# Tuning a minibinder against a cysteine hydrolase

The target is a cysteine hydrolase from the Terrabacteria group, and the sequence shown may be a single domain of the protein. The binding site consists mostly of loops, with a mixture of hydrophobic and acidic side chains.

Target sequence: MSQSTALLVIDVQVGLFMEPNPVYDGAAVVARIQRLIERARQAGVRVVFIQDNDVGPLDSPAWQVHPALDLLPNDLFMRKPYGDAFYQTSLHTALAARNIHHLVITGCKTDMCVDVTSRRAVSLGYDVTLIGDGHTTTDNQFLTAAQSIAYYNAVLDGFGLEDGFGSGEHSITIRTTDEIQL

Starting binder, 65 residues: MLEELKERLQKMDRKELRKEYVAHLKLYLDAMANPENYTEEEIKEIIDEAYVYGHVYQEKVQNEQ

Backbone model:
């Protein structure tokens, strides 16, 4: 049910929204994530904020969660040293203790922490819903941010299914904020 | 001065603290984007205070039950 689901908000931190290289369409993405957080809370879905220590020094303004997101005492907070939110963190233990086996994933960056965490979650036995309009990134040498977002939404959809080179037991599904039912 | 700020913020209600935190974060962002409008001393103070605001706000959220 919804209590077996957690909403992960990956690295939506001030530093990634600052000049000179802010994430693409950041204000709109953050607004969609805040509305999803509100819906998650109304549905009894646990909200998990994840903060990457590489965005800025601990406690620095850049490291803080973006202020457009409301933080509540009942939320979970995880710090991560690396891109994979499960690697060298207590995230899996905290989710397992709460009988969570479905993750709704949002955040930054599409082709970095969102990608690696989403794939790793499937390998750990989670079903994943990646919110296709709830993640973003920056341009790189090959793709604009918009192209990367579209590309990863296409490539990750169905990851873990047998015809997607997985066991078929767990997978990633893409849904927009309007499509997801909490 | 930072210690006095920290003590004042720790006594604030979480919603009031958030308003001050958000206001100060806007000042921080302006200082980082437009450093020519500030002295070096002002920038250092704004940054130091921003650490305190962010730390106290997140600590207050995480420690409330």
């Amino acid at each position: 049910m919804s209590q077996s689901t957690a909403l992960l908000v990956i690295d939506v931190q001030v530093g990634l929204f600052m000049e000179p290289n802010p994430v693409y369409d950041g204000a709109a993405v953050v607004a969609r994530i805040q509305r999803l957080i509100e819906r998650a809370r109304q549905a009894g879905v646990r909200v998990v904020f994840i903060q990457d220590n590489d965005v800025g020094p601990l406690d620095s303004p850049a490291w803080q969660v973006h202020p457009a997101l409301d933080l509540l005492p009942n939320d979970l907070f995880m710090r991560k040293p690396y891109g994979d939110a499960f690697y060298q963190t207590s995230l899996h233990t905290a989710l397992a203790a709460r009988n969570i086996h479905h993750l709704v994933i949002t955040g930054c960056k599409t082709d970095m922490c969102v990608d690696v965490t989403s794939r790793r979650a499937v390998s750990l036995g989670y079903d994943v819903t990646l919110i296709g309009d709830g993640h973003t990134t920056t341009d790189n040498q090959f793709l604009t941010a918009a192209q990367s977002i579209a590309y990863y939404n296409a490539v990750l959809d169905g990851f873990g299914l047998e015809d997607g080179f997985g066991s078929g037991e767990h997978s990633i599904t893409i849904r927009t904020t309007d499509e997801i039912q909490l | 001065m930072l210690e006095e700020l920290k003590e004042r913020l720790q006594k604030m209600d979480r919603k009031e603290l958030r308003k001050e935190y958000v206001a100060h974060l806007k000042l921080y962002l302006d200082a980082m984007a437009n450093p020519e409008n500030y002295t070096e001393e002002e920038i250092k103070e704004i940054i130091d205070e921003a650490y305190v605001y962010g730390h106290v706000y997140q600590e207050k959220v995480q420690n409330e039950q």

The binder's second helix lies across target Met18, Pro67 and Asp70, while its third runs from target Asp59 and Pro61 toward Leu71 and Phe77. All structures and effects of sequence changes here are computed predictions, not measurements. Each mutant is built on the best design so far, called the baseline, and compared with it.

## The third helix and the target's long loop

The first mutant changes binder Tyr57, which rests against target Leu71, to Arg. It is predicted to behave as a much improved binder and becomes the baseline. Arg57 keeps the Leu71 contact and forms hydrogen bonds to the backbone of target Val65, His66 and Leu69, and the second helix gains contacts too. Arginine's tip can donate hydrogen bonds in several directions, which probably suits the backbone carbonyls of this loop.

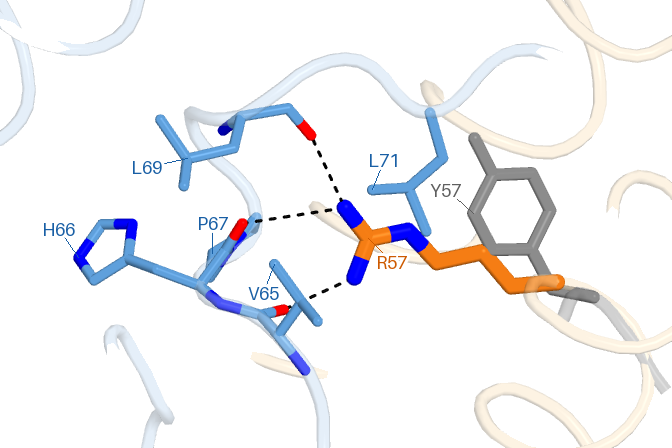
Binder Tyr57 to Arg, with the old side chain in gray, the new one in orange, and target Val65, His66, Pro67, Leu69 and Leu71 in blue. Each close-up shows one of several predicted models, with close polar atoms joined by dashes; only those that persist from model to model count as bonds in the text.

Next come binder His55 to Glu and Arg57 to Trp, replacing a hydrogen bond partner of target Asp59 and the arginine bonded to the loop. Against the baseline, the pair is predicted to leave a far poorer binder and is dropped. The binder shifts, Glu55 finds no lasting partner, and Trp57 leans on target Pro67 without the backbone bonds. Losing those bonds and placing an acid near Asp59 could both contribute.

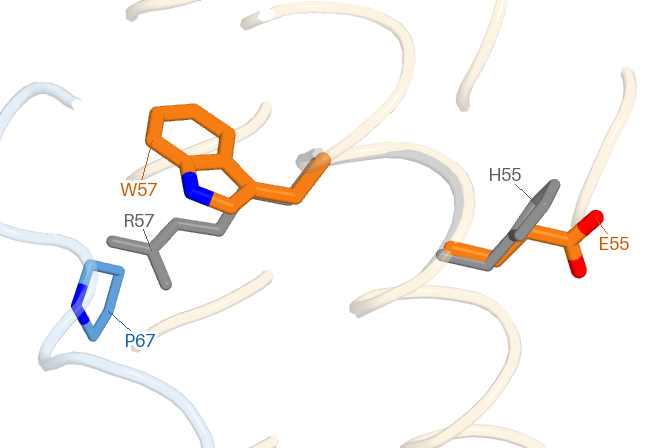
Binder Arg57 to Trp and His55 to Glu with target Pro67, the old binder overlaid on the new pose.

## The connecting loop and the hydrophobic contacts

Binder Asn37 to Asp alters a loop residue that has no consistent contact with the target. Predicted recognition is about equal to that of the baseline, which keeps Asn37. The aspartate also finds no partner, probably explaining why its charge matters so little.

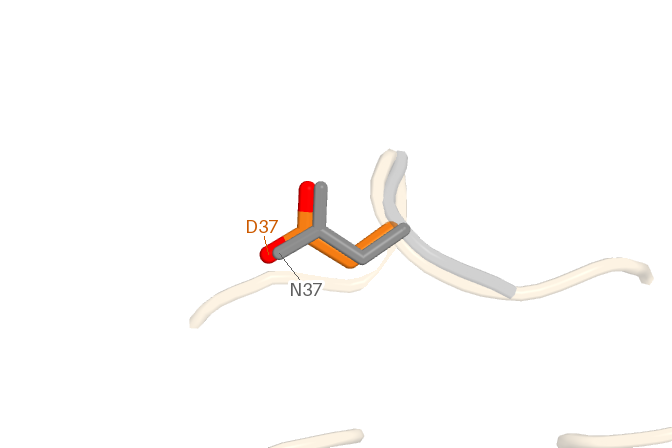
Binder Asn37 to Asp, with no target residue near enough to be drawn.

Binder Leu25 to Arg replaces a side chain nestled against target Val14 and Pro67. With this change, the design is expected to bind far less strongly, so Leu25 stays. The mutant cannot be placed reliably on the target, leaving no new contacts to inspect. A plausible reason is the cost of burying a charge on a hydrophobic patch.

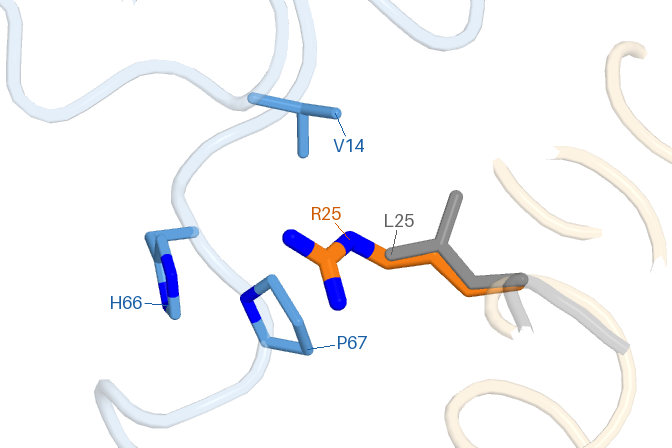
Binder Leu25 to Arg, overlaid on the earlier design's pose, with target Val14, His66 and Pro67.

Binder Ala50 to Leu and Tyr51 to Arg come together. Both original residues touch target Pro61, and the tyrosine also covers target Asp59 and Ser60. The predicted outcome is a looser binder, and neither change is kept. The new residues reach only Pro61, while contacts along the second helix are rearranged. The flat ring may fit this surface better than arginine, or leucine may crowd it.

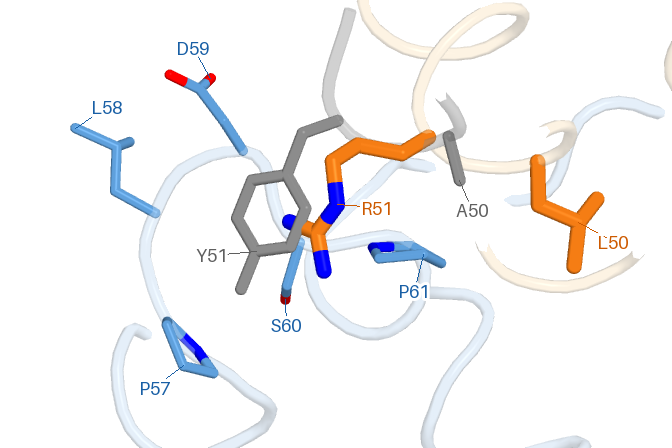
Binder Tyr51 to Arg and Ala50 to Leu beside the target stretch from Pro57 to Pro61.

## The second helix near target Pro67 and Asp70

Binder Arg18 to Phe is paired with Leu29 to His. Arg18 forms hydrogen bonds to the backbone of target Pro67 and Ala68 and a salt bridge with target Asp70, while Leu29 touches target Met18. The computed verdict is a large loss, and the baseline stands. Phe18 only rests on Pro67, and binder Arg57 loses its bond to target His66. His29 still meets Met18, but binder Met32 no longer does. The missing polar contacts are a likely cause, though histidine may also suit the methionine patch poorly.

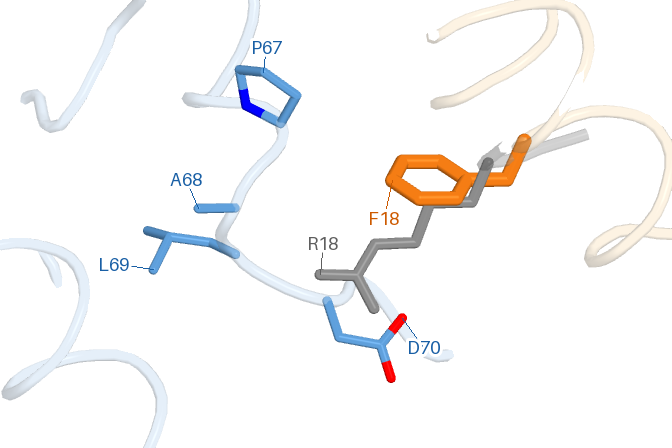
Binder Arg18 to Phe with target Pro67, Ala68, Leu69 and Asp70.

Another mutant changes the same binder Arg18 to Glu, along with Val22 to Leu, where the valine only grazes target Pro67. It is modelled as a weaker binder and set aside. Leu22 makes fuller contact with Pro67, but Glu18 hardly reaches the target, and binder Arg57 again loses its bond to target His66. Both mutants lacking Arg18 lose that bond, suggesting that Arg18 helps hold the loop in position, although neither tests it alone.

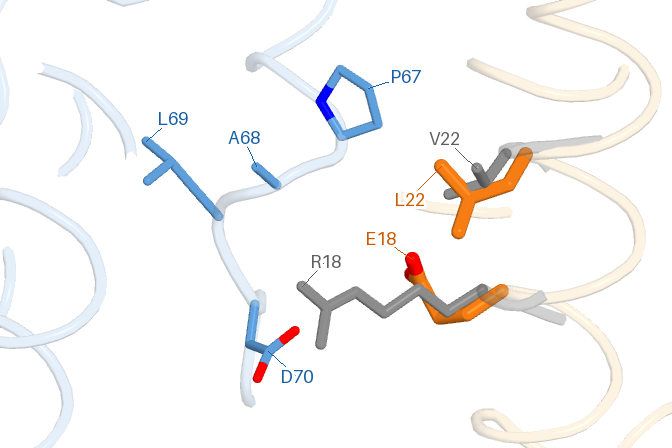
Binder Arg18 to Glu and Val22 to Leu facing target Pro67 through Asp70.

## Around target Gln64, Asp70 and Asp59

The next changes are binder Gly54 to Gln and Asn63 to Arg. The glycine just brushes target Gln64, and the asparagine has no regular partner. Against the baseline, the result is predicted to be a better binder, and both changes are carried forward. Gln54 lies against target Gln64 and bonds to the backbone of target Asp59, while Arg63 reaches target Pro73. Elsewhere some contacts form and others lapse. Replacing glycine may fill a gap and steady the helix, but either change could account for the gain.

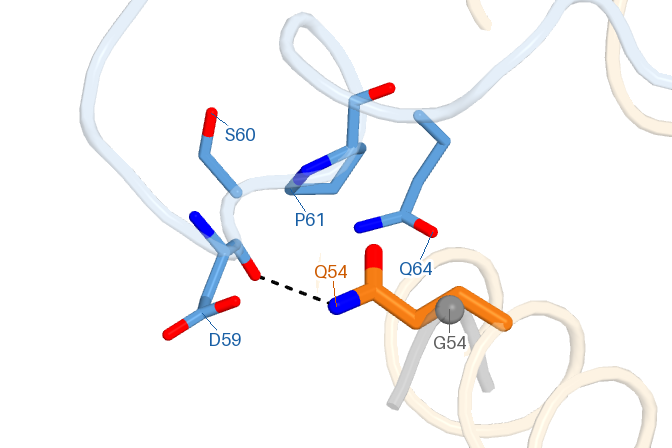
Binder Gly54 to Gln with target Asp59, Ser60, Pro61 and Gln64.

Binder Arg14 to Met replaces a residue that now touches target Leu72 and forms a salt bridge with target Asp70. Predicted recognition is poorer than in the baseline, so Arg14 remains. Met14 settles against target Leu71, and binder Arg18 takes over the salt bridge. That exchange apparently falls short of having both arginines near the acid.

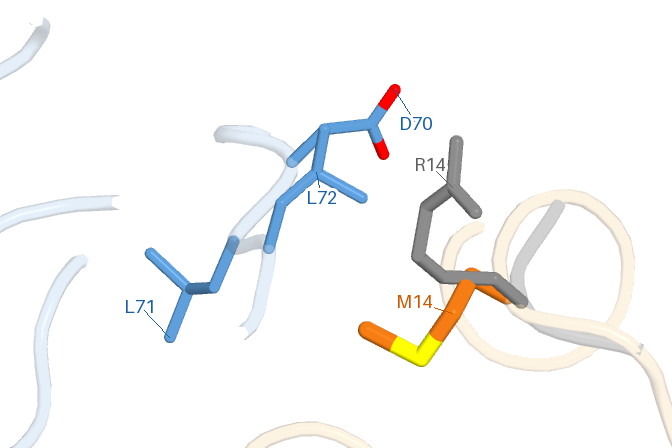
Binder Arg14 to Met with target Asp70, Leu71 and Leu72.

Binder Ile47 to Lys and Gln58 to Lys alter residues that have no persistent target contact in this baseline. So changed, the design is expected to bind much less strongly, and it is discarded. Lys47 finds no partner, and Lys58 only skims target Asp59. These contacts do not explain so large a drop.

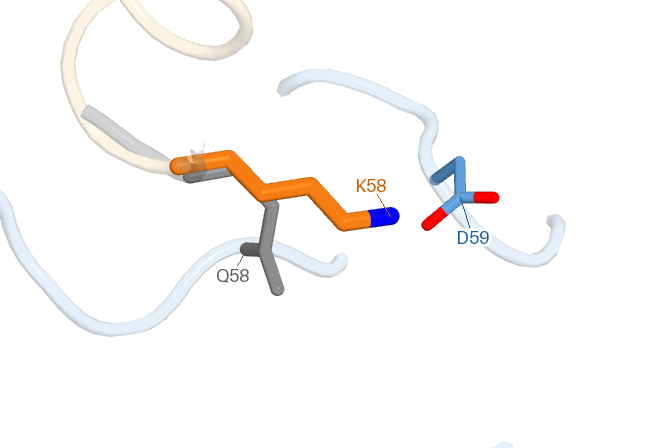
Binder Gln58 to Lys with target Asp59.

## The middle of the third helix

One mutant combines binder Tyr51 to Thr, Gln54 to Glu and Arg57 to Tyr. In the baseline, Tyr51 covers target Ser60 and Pro61, Gln54 bonds to the backbone of target Asp59, and Arg57 holds the loop backbone. Binding is predicted to be far looser, and none of the changes is kept. No reliable arrangement of the complex emerges. Tyrosine cannot reproduce arginine's hydrogen bonds, and glutamate may be repelled by Asp59, but their effects cannot be separated from the loss of the ring at position 51.

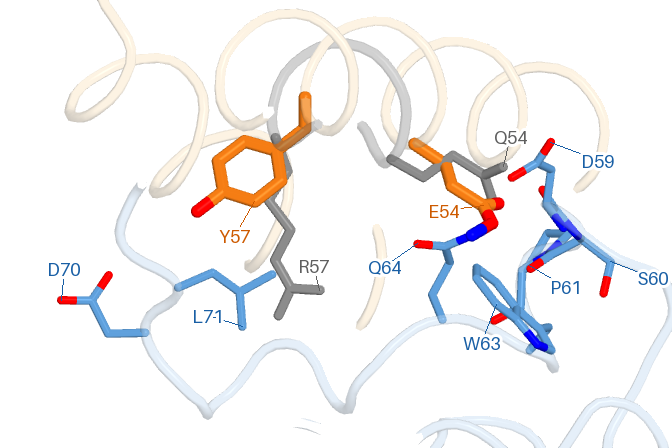
Binder Gln54 to Glu and Arg57 to Tyr, with target residues including Asp59, Trp63, Gln64 and Leu71.

Binder Arg57 to Tyr is also tried with Asp48 to Glu and Gln58 to Lys. Of the original residues, only the arginine consistently engages the target, through the loop backbone and Leu71. The predicted verdict is a heavy loss, leaving the baseline unchanged. Tyr57 bonds to the backbone of target Pro67 and Lys58 to target Gln64, while binder Arg14 and Arg18 each lose contacts. Every mutant that replaces Arg57 fares far worse, which points to its importance, though each carries other changes.

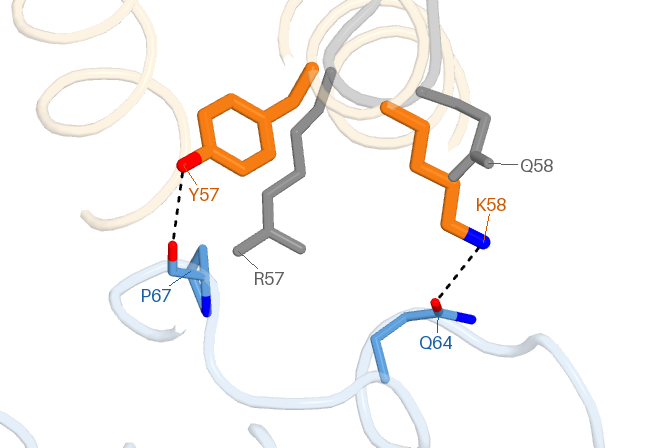
Binder Arg57 to Tyr and Gln58 to Lys with target Gln64 and Pro67, the old binder overlaid on the new pose.

The next combination is binder Gln54 to Ala, Gln58 to Lys and Glu64 to Gln. Gln54 contacts target Asp59 and Gln64, while the other two have no steady partner. This mutant is predicted to behave as an improved binder and becomes the baseline. Ala54 gives up the backbone bond but still touches target Gln64, Lys58 forms a salt bridge with target Asp59, and the binder's own Gln64 remains unengaged. Binder Tyr28 also reaches target Val14.

Lys58 appears in two much poorer mutants as well, so its value seems to depend on its surroundings. Perhaps the small alanine gives it access to Asp59. Removing a negative charge at binder position 64 may also help near an acidic site.

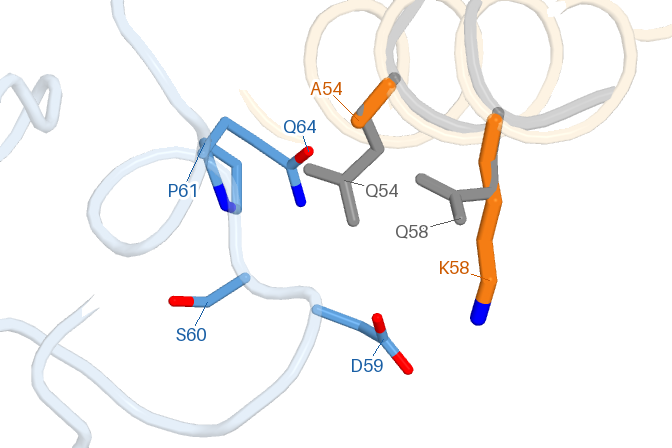
Binder Gln54 to Ala and Gln58 to Lys with target Asp59, Ser60, Pro61 and Gln64.

## The side chains surrounding target Pro67

Binder Tyr21 to His replaces a ring that sits against target Pro67. Against the baseline, predicted binding is essentially unchanged, and Tyr21 is retained. Histidine makes the same contact, suggesting that a smaller ring is enough here.

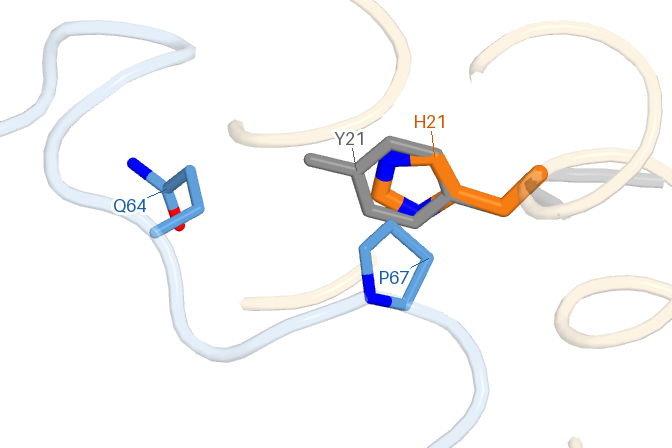
Binder Tyr21 to His with target Gln64 and Pro67.

Binder Arg18 to Leu, Tyr21 to Ile and Val22 to Tyr are made together. Arg18 bonds to the backbone of target Ala68 and touches target Asp70, Tyr21 meets target Pro67, and Val22 meets both Pro67 and Ala68. Predicted recognition is far poorer than in the baseline, and the changes are dropped. Leu18 and Ile21 touch Pro67 and Tyr22 meets target His66, but the Ala68 bond is gone, as is the bond from binder Arg57 to His66. Hydrophobic contact seems a poor substitute for these bonds, and the bulk of Tyr22 may add to the cost.

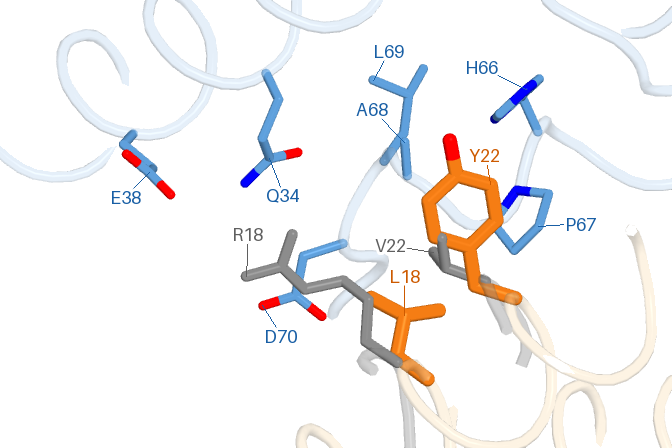
Binder Arg18 to Leu and Val22 to Tyr with target Gln34, Glu38 and His66 through Asp70.

## The interface as a whole

The best design is the baseline established by Gln54 to Ala, Gln58 to Lys and Glu64 to Gln. Relative to the start, it carries Gly54 to Ala, Tyr57 to Arg, Gln58 to Lys, Asn63 to Arg and Glu64 to Gln. It is predicted to bind far better than the starting design, with a confidently modelled interface.

Final sequence: MLEELKERLQKMDRKELRKEYVAHLKLYLDAMANPENYTEEEIKEIIDEAYVYAHVRKEKVQRQQ

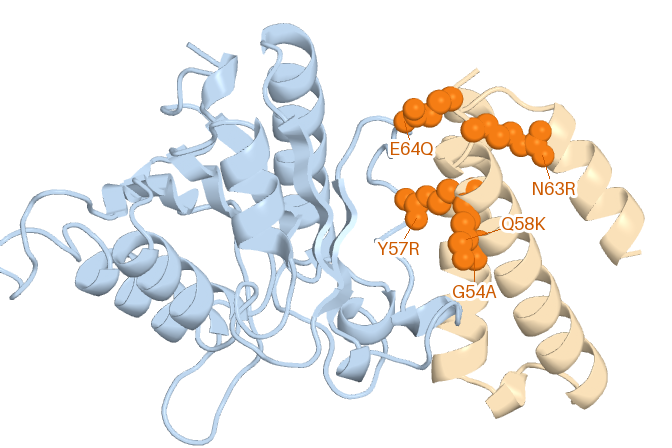
The final complex, with the target in pale blue, the binder in pale orange, and side chains that differ from the start as orange spheres.

Above all, the predictions favor arginine at binder position 57, donating hydrogen bonds to the backbone of target Val65, His66 and Leu69. They also favor binder Arg14 and Arg18 near target Asp70 and the neighboring backbone. Binder Lys58 can pair with target Asp59, though it is favored only in the company of Ala54 and the binder's Gln64.

Around these polar contacts, the favored design keeps a hydrophobic surface: binder Leu25 against target Val14 and Pro67, binder Tyr28, Leu29 and Met32 around target Met18, and the binder's small Ala50 and aromatic Tyr51 on target Pro61. Binder position 21 accepts tyrosine or histidine, and position 37 asparagine or aspartate.

The predictions argue against a charge at binder position 25 and against giving up Arg14. Less directly, through combined changes, they also disfavor aromatic residues at 57, hydrophobic replacements for Arg18, and new acids facing target Asp59 or Asp70.